The starting design is a 124-residue nanobody against a lasso peptide biosynthesis PqqD family chaperone from Streptomyces. It sits side-on, with framework residues covering the target's strands and CDR3 running along a strand edge toward a helix.

Target sequence: MSYSLAPHVAAAETDDGMVLLHETTGRYWMLNTTGAAVVRSLRQGKEVAEIVDELSARFSLDITRVTADVDALLKRLTEAGLVTR

Starting nanobody: DVQLVESGGGLVQPGGSLRLSCAASGFTISHYIVSWFRQAPGKEREFIGAIAGNGDKTYYAVSEKGRFTISRDNSKNTLYLQMNSLRPEDTAVYYCAAGTSGFASSIRGGGDYWGQGTLVTVSS

Here is the predicted structure of the unmutated complex.
């Protein structure tokens, strides 16, 4: 399953994560370090399964929990119009 | 009704400083994430920084680190942006914004409300 950043979404890196601004709606979203890592990986063209594997390994976390958290984040980003499948 | 009103913009020389204010009404800023953005002519709206309500934690765009400081005065329900060492490239309309949504620990939303903006012109 793959996602990409939607058109007209601006990204700004922050010390603690990332901000995504949807330029046409004016809605913006602040992501923490983990959320920013997911978005950076999507921008690199990585598949969701690869992202989950990398985060689980990087943070020594249960892969089932990471999968659920990534899926929830992607659902939220899709609902906000920030990513597309 | 929620309102955000920016003030303090104007003409300033390069190297100068300026303090912008954003007065909020209709909500308590200490309960929300409130942010500064700017938009130069012909460019995309750009995030500057934000301040979180519950811990006064500040967030800055990496590109703006070191020159701009965000603060707030909860007793006046007002957000501030202190801008130092201004350059002509800082010329823009500056907006404050606020969001009432926050859920999922990895993401918080904003931009439910925007001010009308205040113009800052940096020119000699």
């Amino acid at each position: 399953m793959s996602y990409s950043l939607a058109p007209h979404v601006a990204a700004a890196e922050t010390d603690d994560g990332m901000v995504l601004l949807h330029e046409t709606t004016g809605r913006y979203w602040m992501l923490n370090t983990t959320g920013a890592a997911v978005v950076r990986s999507l921008r690199q063209g990585k598949e969701v399964a690869e992202i989950v594997d990398e985060l689980s390994a990087r943070f020594s976390l249960d892969i089932t929990r990471v999968t659920a958290d990534v899926d929830a984040l992607l659902k939220r980003l899709t609902e906000a119009g920030l990513v597309t499948r | 009704d929620v309102q955000l009103v920016e003030s303090g913009g104007g003409l300033v020389q390069p190297g100068g400083s300026l303090r912008l204010s954003c007065a909020a009404s209709g909500f308590t800023i200490s309960h929300y994430i409130v942010s500064w953005f700017r938009q130069a002519p012909g460019k995309e709206r750009e995030f500057i920084g934000a301040i979180a309500g519950n811990g006064d934690k500040t967030y800055y765009a990496v590109s703006e680190k070191g020159r701009f400081t965000i603060s707030r005065d909860n007793s006046k329900n007002t957000l501030y942006l202190q801008m130092n060492s201004l350059r002509p490239e800082d010329t823009a309309v500056y907006y404050c914004a606020a969001g009432t949504s926050g859920f999922a620990s990895s993401i918080r939303g904003g931009g439910d409300y925007w001010g009308q903006g205040t113009l800052v012109t940096v020119s000699s």

The structures and the direction of every binding change come from computation, with no measurement to confirm them. Numbering is sequential along each chain, and residues belong to the binder unless marked as the target's.

S35, F37, A97 and W114 surround target Y28, while F47 covers target A12, T14 and V19. In CDR3, S106, R108 and G110 pair backbone to backbone with target N32, M30 and Y28, respectively. Salt bridges join K57 to target D16 and D112 to target R27.

The first candidate changes G to I at position 99 and S to D at position 105. Predicted binding is about the same, so the start remains the running best. I99 rests against target Y28, which glycine only grazed, and D105 keeps the backbone hydrogen bond to target N32. The added packing brings no evident net benefit.

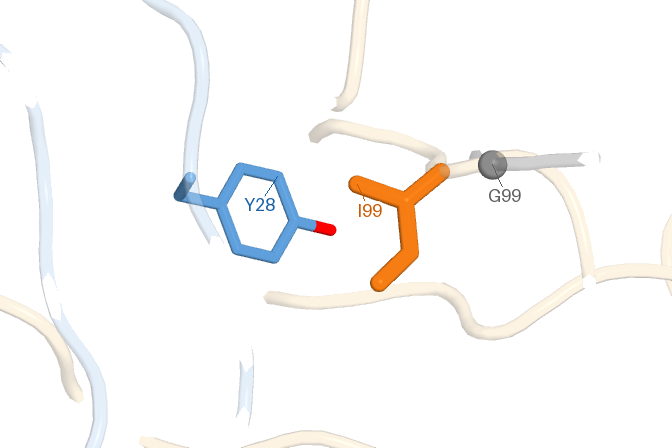
G to I at position 99 beside target Y28, with the old side chain gray, the new one orange and target residues blue. Each close-up shows one of several predicted models, with close polar atoms joined by dashes; the text goes by what most predictions agree on, which may be fewer bonds.

Next come F to W at position 103 and I to M at position 107. The calculation favors this candidate, which becomes the running best. W103 keeps target W29 and adds target R76, while M107 trades target L31 for L73 and retains target W29 and L77. A broader ring and a flexible hydrophobic chain plausibly fill the space between strand and helix better, though neither edit is isolated.

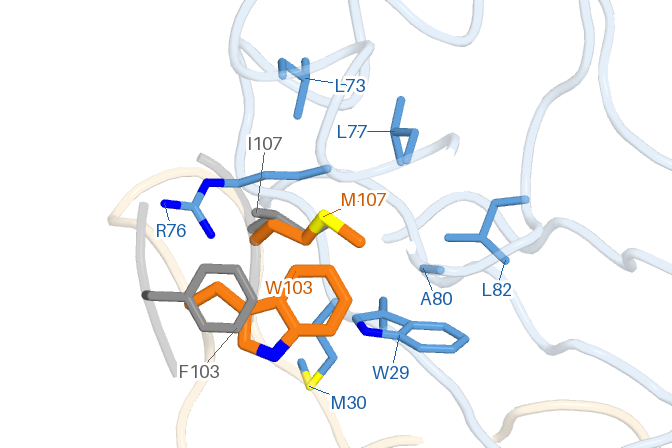
F to W at position 103 and I to M at position 107, near target W29, L73, R76 and L77.

Changing K to R at position 57 and S to W at position 106 leaves the prediction level, and neither edit is kept. R57 preserves the salt bridge to target D16. W106 spreads over target residues including T34, D69 and L73, but Y59 leaves target D16 and S105 loses its hydrogen bond to target N32. The gains and losses may cancel.

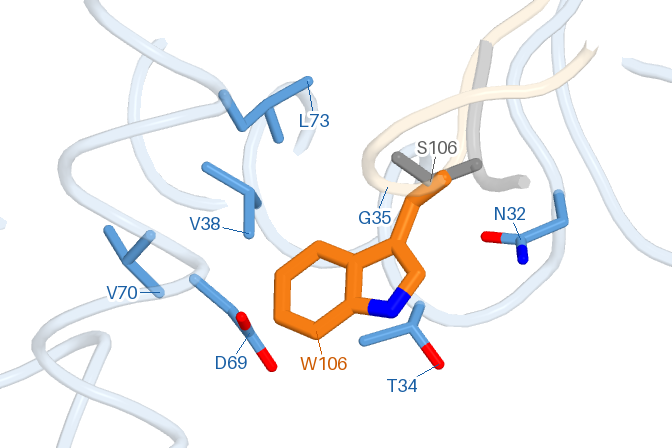
S to W at position 106, with target N32, T34, G35, D69, V70 and L73.

With A to P at position 104 and D to E at position 112, the calculation shows no real preference, so the running best stands. Proline lies against target R76 as alanine did. The longer acid adds some packing on target R27 but makes the same salt bridge.

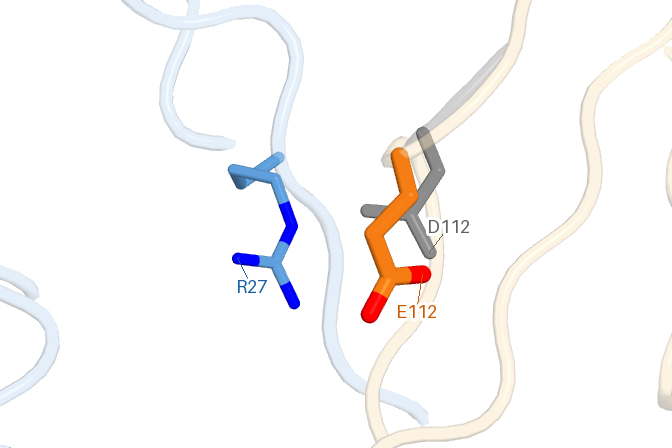
D to E at position 112 beside target R27.

Another candidate combines I to M at position 33, G to V at position 110 and G to D at position 111. It is strongly disfavored by the calculation and is dropped. No reliable bound arrangement emerges, so there are no new contacts to read. G110 had hydrogen bonded through its backbone to target R27 and Y28, with G111 close by, and side chains there may crowd the strand.

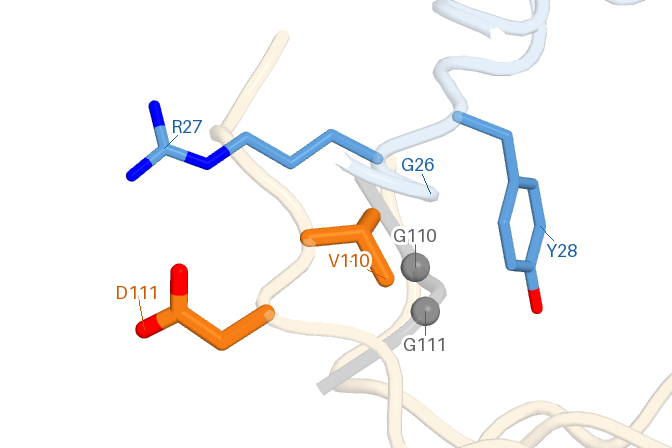
G to V at position 110 and G to D at position 111, with target G26, R27 and Y28.

I to M at position 33 returns alongside T to R at position 100 and A to V at position 104. This is a better predicted binder, and all three edits carry forward. M33 reaches target Y28 as well as M30, V104 stays on target R76, and position 100 still makes no lasting contact. W103 also picks up target M30, L31 and N32, although a few contacts elsewhere fade. Methionine's longer reach may help, but the credit belongs to the group.

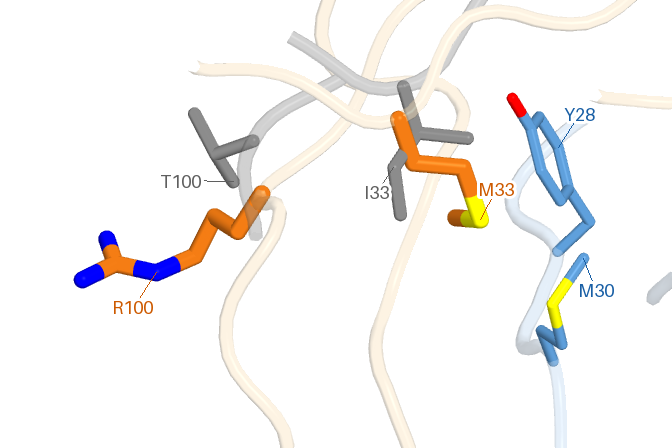
I to M at position 33 and T to R at position 100, with target Y28 and M30.

The next edits are A to D at position 50, G to F at position 109 and G to Q at position 110. They give a far poorer predicted binder and are discarded. The complex cannot be placed with confidence. Plausible causes are a charge beside nonpolar target M30 and bulk where two glycines lay along the target strand.

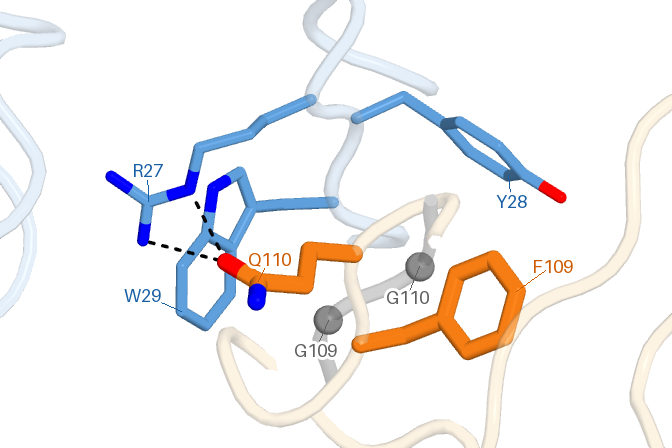
G to F at position 109 and G to Q at position 110, with target R27, Y28 and W29.

Combining W to Y at position 103, S to G at position 106 and R to Y at position 108 leaves predicted binding roughly unchanged, and the running best stays. Y103 loses steady contact, G106 only brushes target M30 and N32, and Y108 keeps just the backbone bond to target M30. These thinner contacts do not explain the tie.

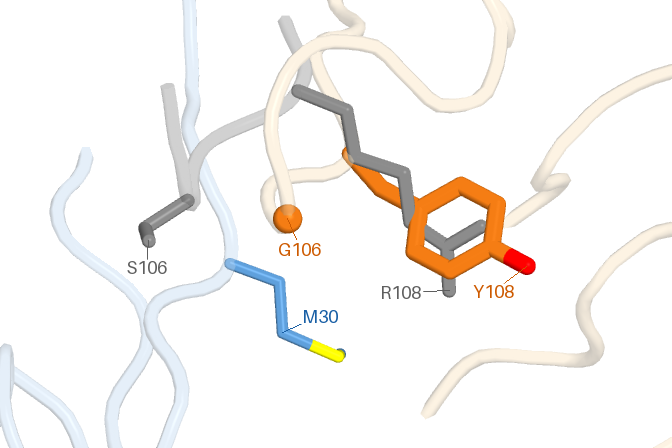
S to G at position 106 and R to Y at position 108 near target M30, with the old binder overlaid on the new pose.

On its own, R to Q at position 108 is disfavored by the calculation and is not adopted. The backbone bond to target M30 survives, but the packing against that residue goes. Arginine's longer side chain may be useful cover in this version of the loop.

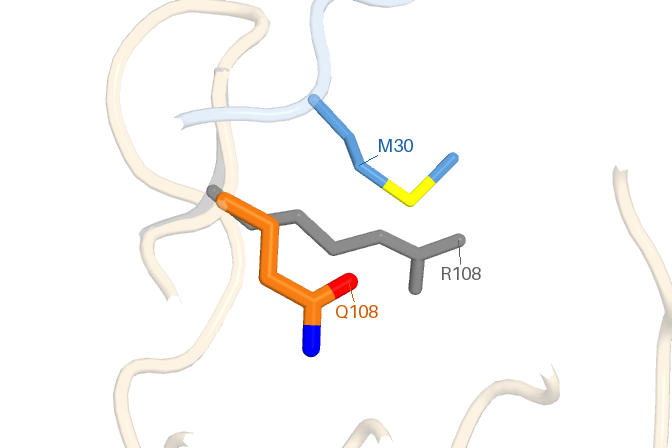
R to Q at position 108 beside target M30.

On its own, S to G at position 106 gives a better predicted binder and a new running best. Serine's additional hydrogen bond to target N32 disappears while the backbone pairing remains. The contacts show no gain, so perhaps glycine simply lets the loop adopt a less strained shape.

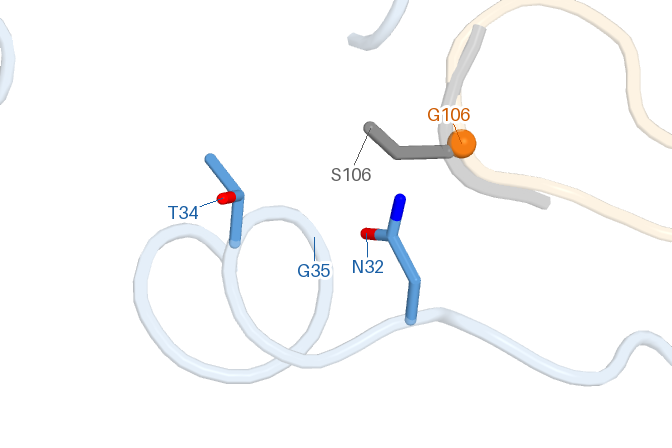
S to G at position 106, with target N32, T34 and G35.

R to Q at position 108 is now paired with D to E at position 112. The calculation favors the pair, and both are kept. Q108 holds the backbone bond to target M30, E112 gives up the salt bridge to target R27, and S105 gains contact with target R76. These contacts do not readily explain the gain. However, R108 had already stopped packing against target M30 in the G106 design, so replacing it may now cost less.

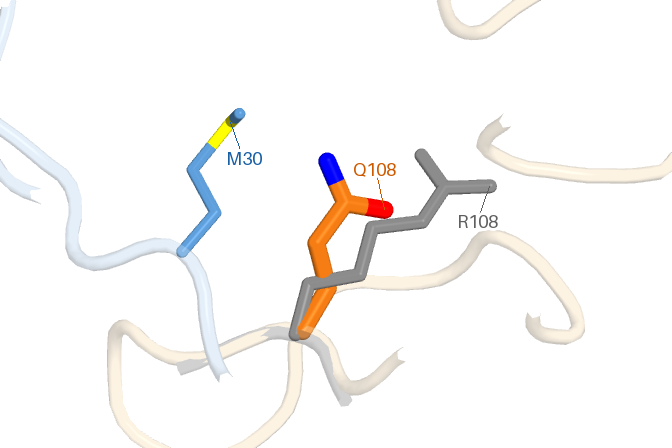
R to Q at position 108, shown with target M30.

The following candidate changes T to R at position 58, G to K at position 102 and V to P at position 104. Favored by the calculation, it becomes the running best. Position 58 still has no steady partner, K102 just grazes target W29, and P104 takes valine's place against target R76. F47 and A50 gain contact with target M30 and R45 with target L21, while W103 leaves target M30, L31 and N32. Proline might stiffen the loop usefully, but it was part of a tie earlier, so any benefit would depend on context.

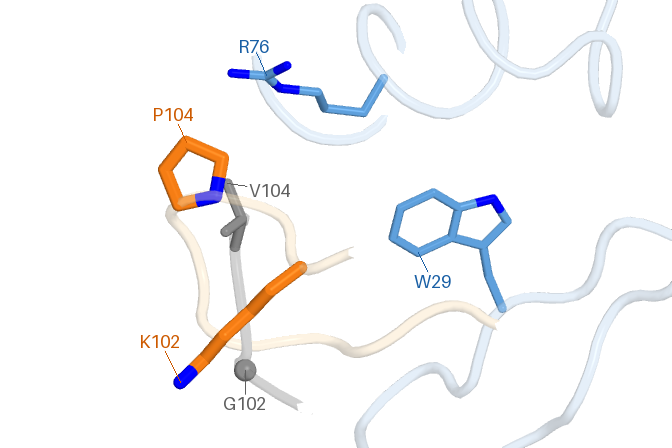
V to P at position 104 and G to K at position 102, with target W29 and R76.

Then come S to T at position 101, G to D at position 111 and E to L at position 112. The result is a much poorer predicted binder, which is set aside. There is no dependable pose to inspect. S101 had hydrogen bonded to target R27 and leaned on target W29, while the other two hardly met the target. Both candidates carrying D111 fare badly, which makes it a suspect without isolating it.

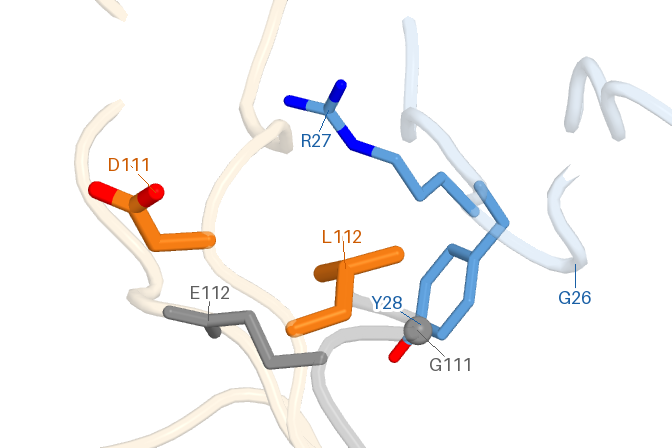
G to D at position 111 and E to L at position 112, with target G26, R27 and Y28.

The single edit G to R at position 110 is heavily disfavored by the calculation, so glycine stays. The backbone bonds to target R27 and Y28 vanish, and arginine lies on target W29 with its charge near the likewise positive target R27. Repulsion may contribute, but candidates with neutral V or Q here also fare badly, suggesting that the shared problem is lack of room.

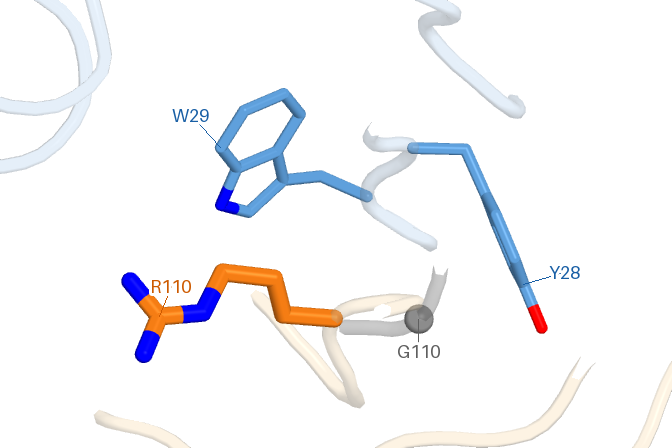
G to R at position 110, with target Y28 and W29.

Changing K to Y at position 57 and W to V at position 103 yields a far poorer predicted binder, and neither edit is retained. In the running best, K57 pairs with target D16 and W103 nestles among target W29, L73, R76 and L77. Neither replacement holds a steady contact, presumably because tyrosine lacks the charge and valine the reach.

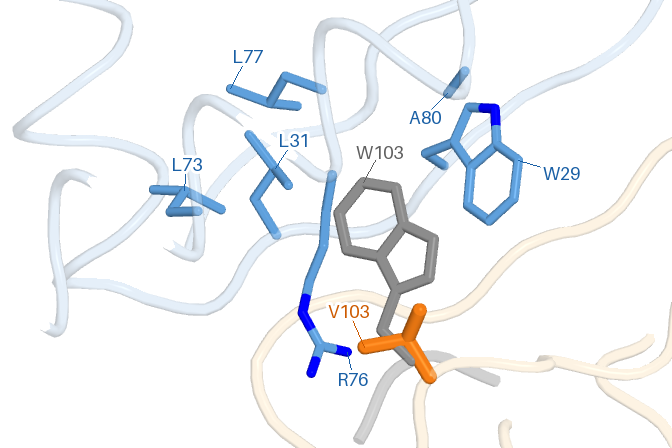
W to V at position 103, with target W29, L73, R76 and L77.

A further candidate has M to P at position 33, W to Y at position 103 and Q to Y at position 108. The calculation strongly disfavors it, leaving the running best in place. P33 loses target Y28 and scarcely reaches target M30. Y103 keeps target W29 and R76 but misses both leucines, while Y108 preserves the backbone bond. Since both tyrosines appeared in an earlier tie, the proline or the altered loop context may be responsible.

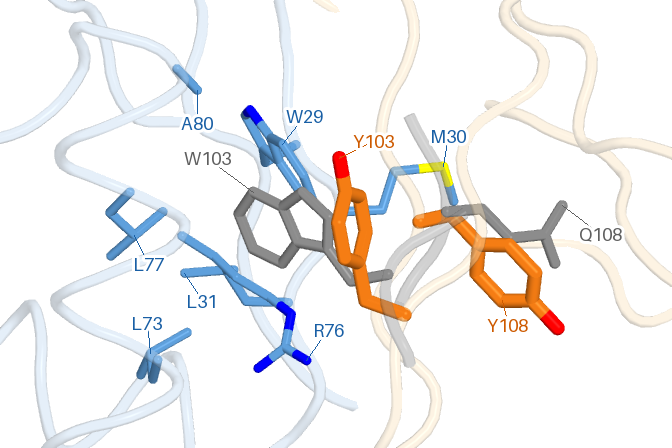
W to Y at position 103 and Q to Y at position 108, with target W29, M30, L73, R76 and L77.

Together, M to Y at position 33, K to F at position 57 and M to G at position 107 make a much poorer predicted binder and are not carried forward. Y33 keeps target M30 but loses target Y28, and F57 cannot form the salt bridge. G107 gives up methionine's packing on target L31, N32 and L73. Any of these losses could matter.

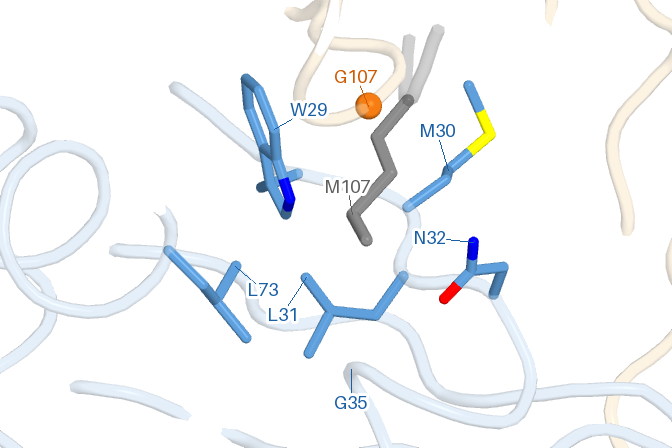
M to G at position 107, with target W29, L31, N32 and L73.

With K to H at position 57 and W to K at position 103, the candidate is sharply disfavored by the calculation, and the running best holds. H57 replaces the salt bridge to target D16 with a hydrogen bond, and K103 finds no stable partner. Lysine probably suits tryptophan's site poorly, since it is largely hydrophobic and bordered by positive target R76.

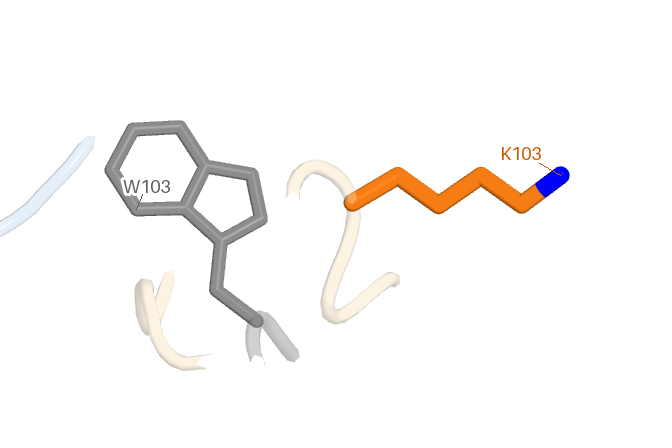
W to K at position 103, with the old binder overlaid on the new pose and no target residue near enough to draw.

The overall best is the candidate that introduced R58, K102 and P104. It also carries M33, R100, W103, G106, M107, Q108 and E112, and it is a far better predicted binder than the start, with a confidently modelled interface.

Final nanobody: DVQLVESGGGLVQPGGSLRLSCAASGFTISHYMVSWFRQAPGKEREFIGAIAGNGDKRYYAVSEKGRFTISRDNSKNTLYLQMNSLRPEDTAVYYCAAGRSKWPSGMQGGGEYWGQGTLVTVSS

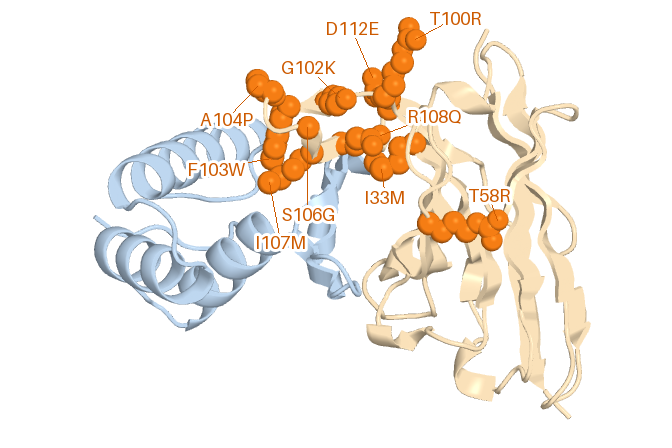
The whole final complex, with the target pale blue, the binder pale orange and side chains that differ from the start as orange spheres.

Against this target, the predictions favor a CDR3 that pairs its backbone with target Y28 and M30 through positions 110 and 108. Glycine at 110 has the clearest support, glycine at 106 is favored over serine, and the preferred side chain at 108 depends on the surrounding loop. They also favor large hydrophobic side chains between strand and helix, here W103 and M107, and a flexible nonpolar M33 over target Y28 and M30, although that evidence comes from combined edits. S35, F37, F47, V62 and W114 carry much of the remaining interface but were never varied.

The predictions further suggest keeping K or R at position 57 opposite target D16, with the caveat that every candidate losing that charge also changed a hydrophobic anchor. Above all, they argue against adding a side chain at 110. Less certainly, they argue against aspartate at 111, proline at 33, a small or charged residue at 103, and removing the side chain at 107.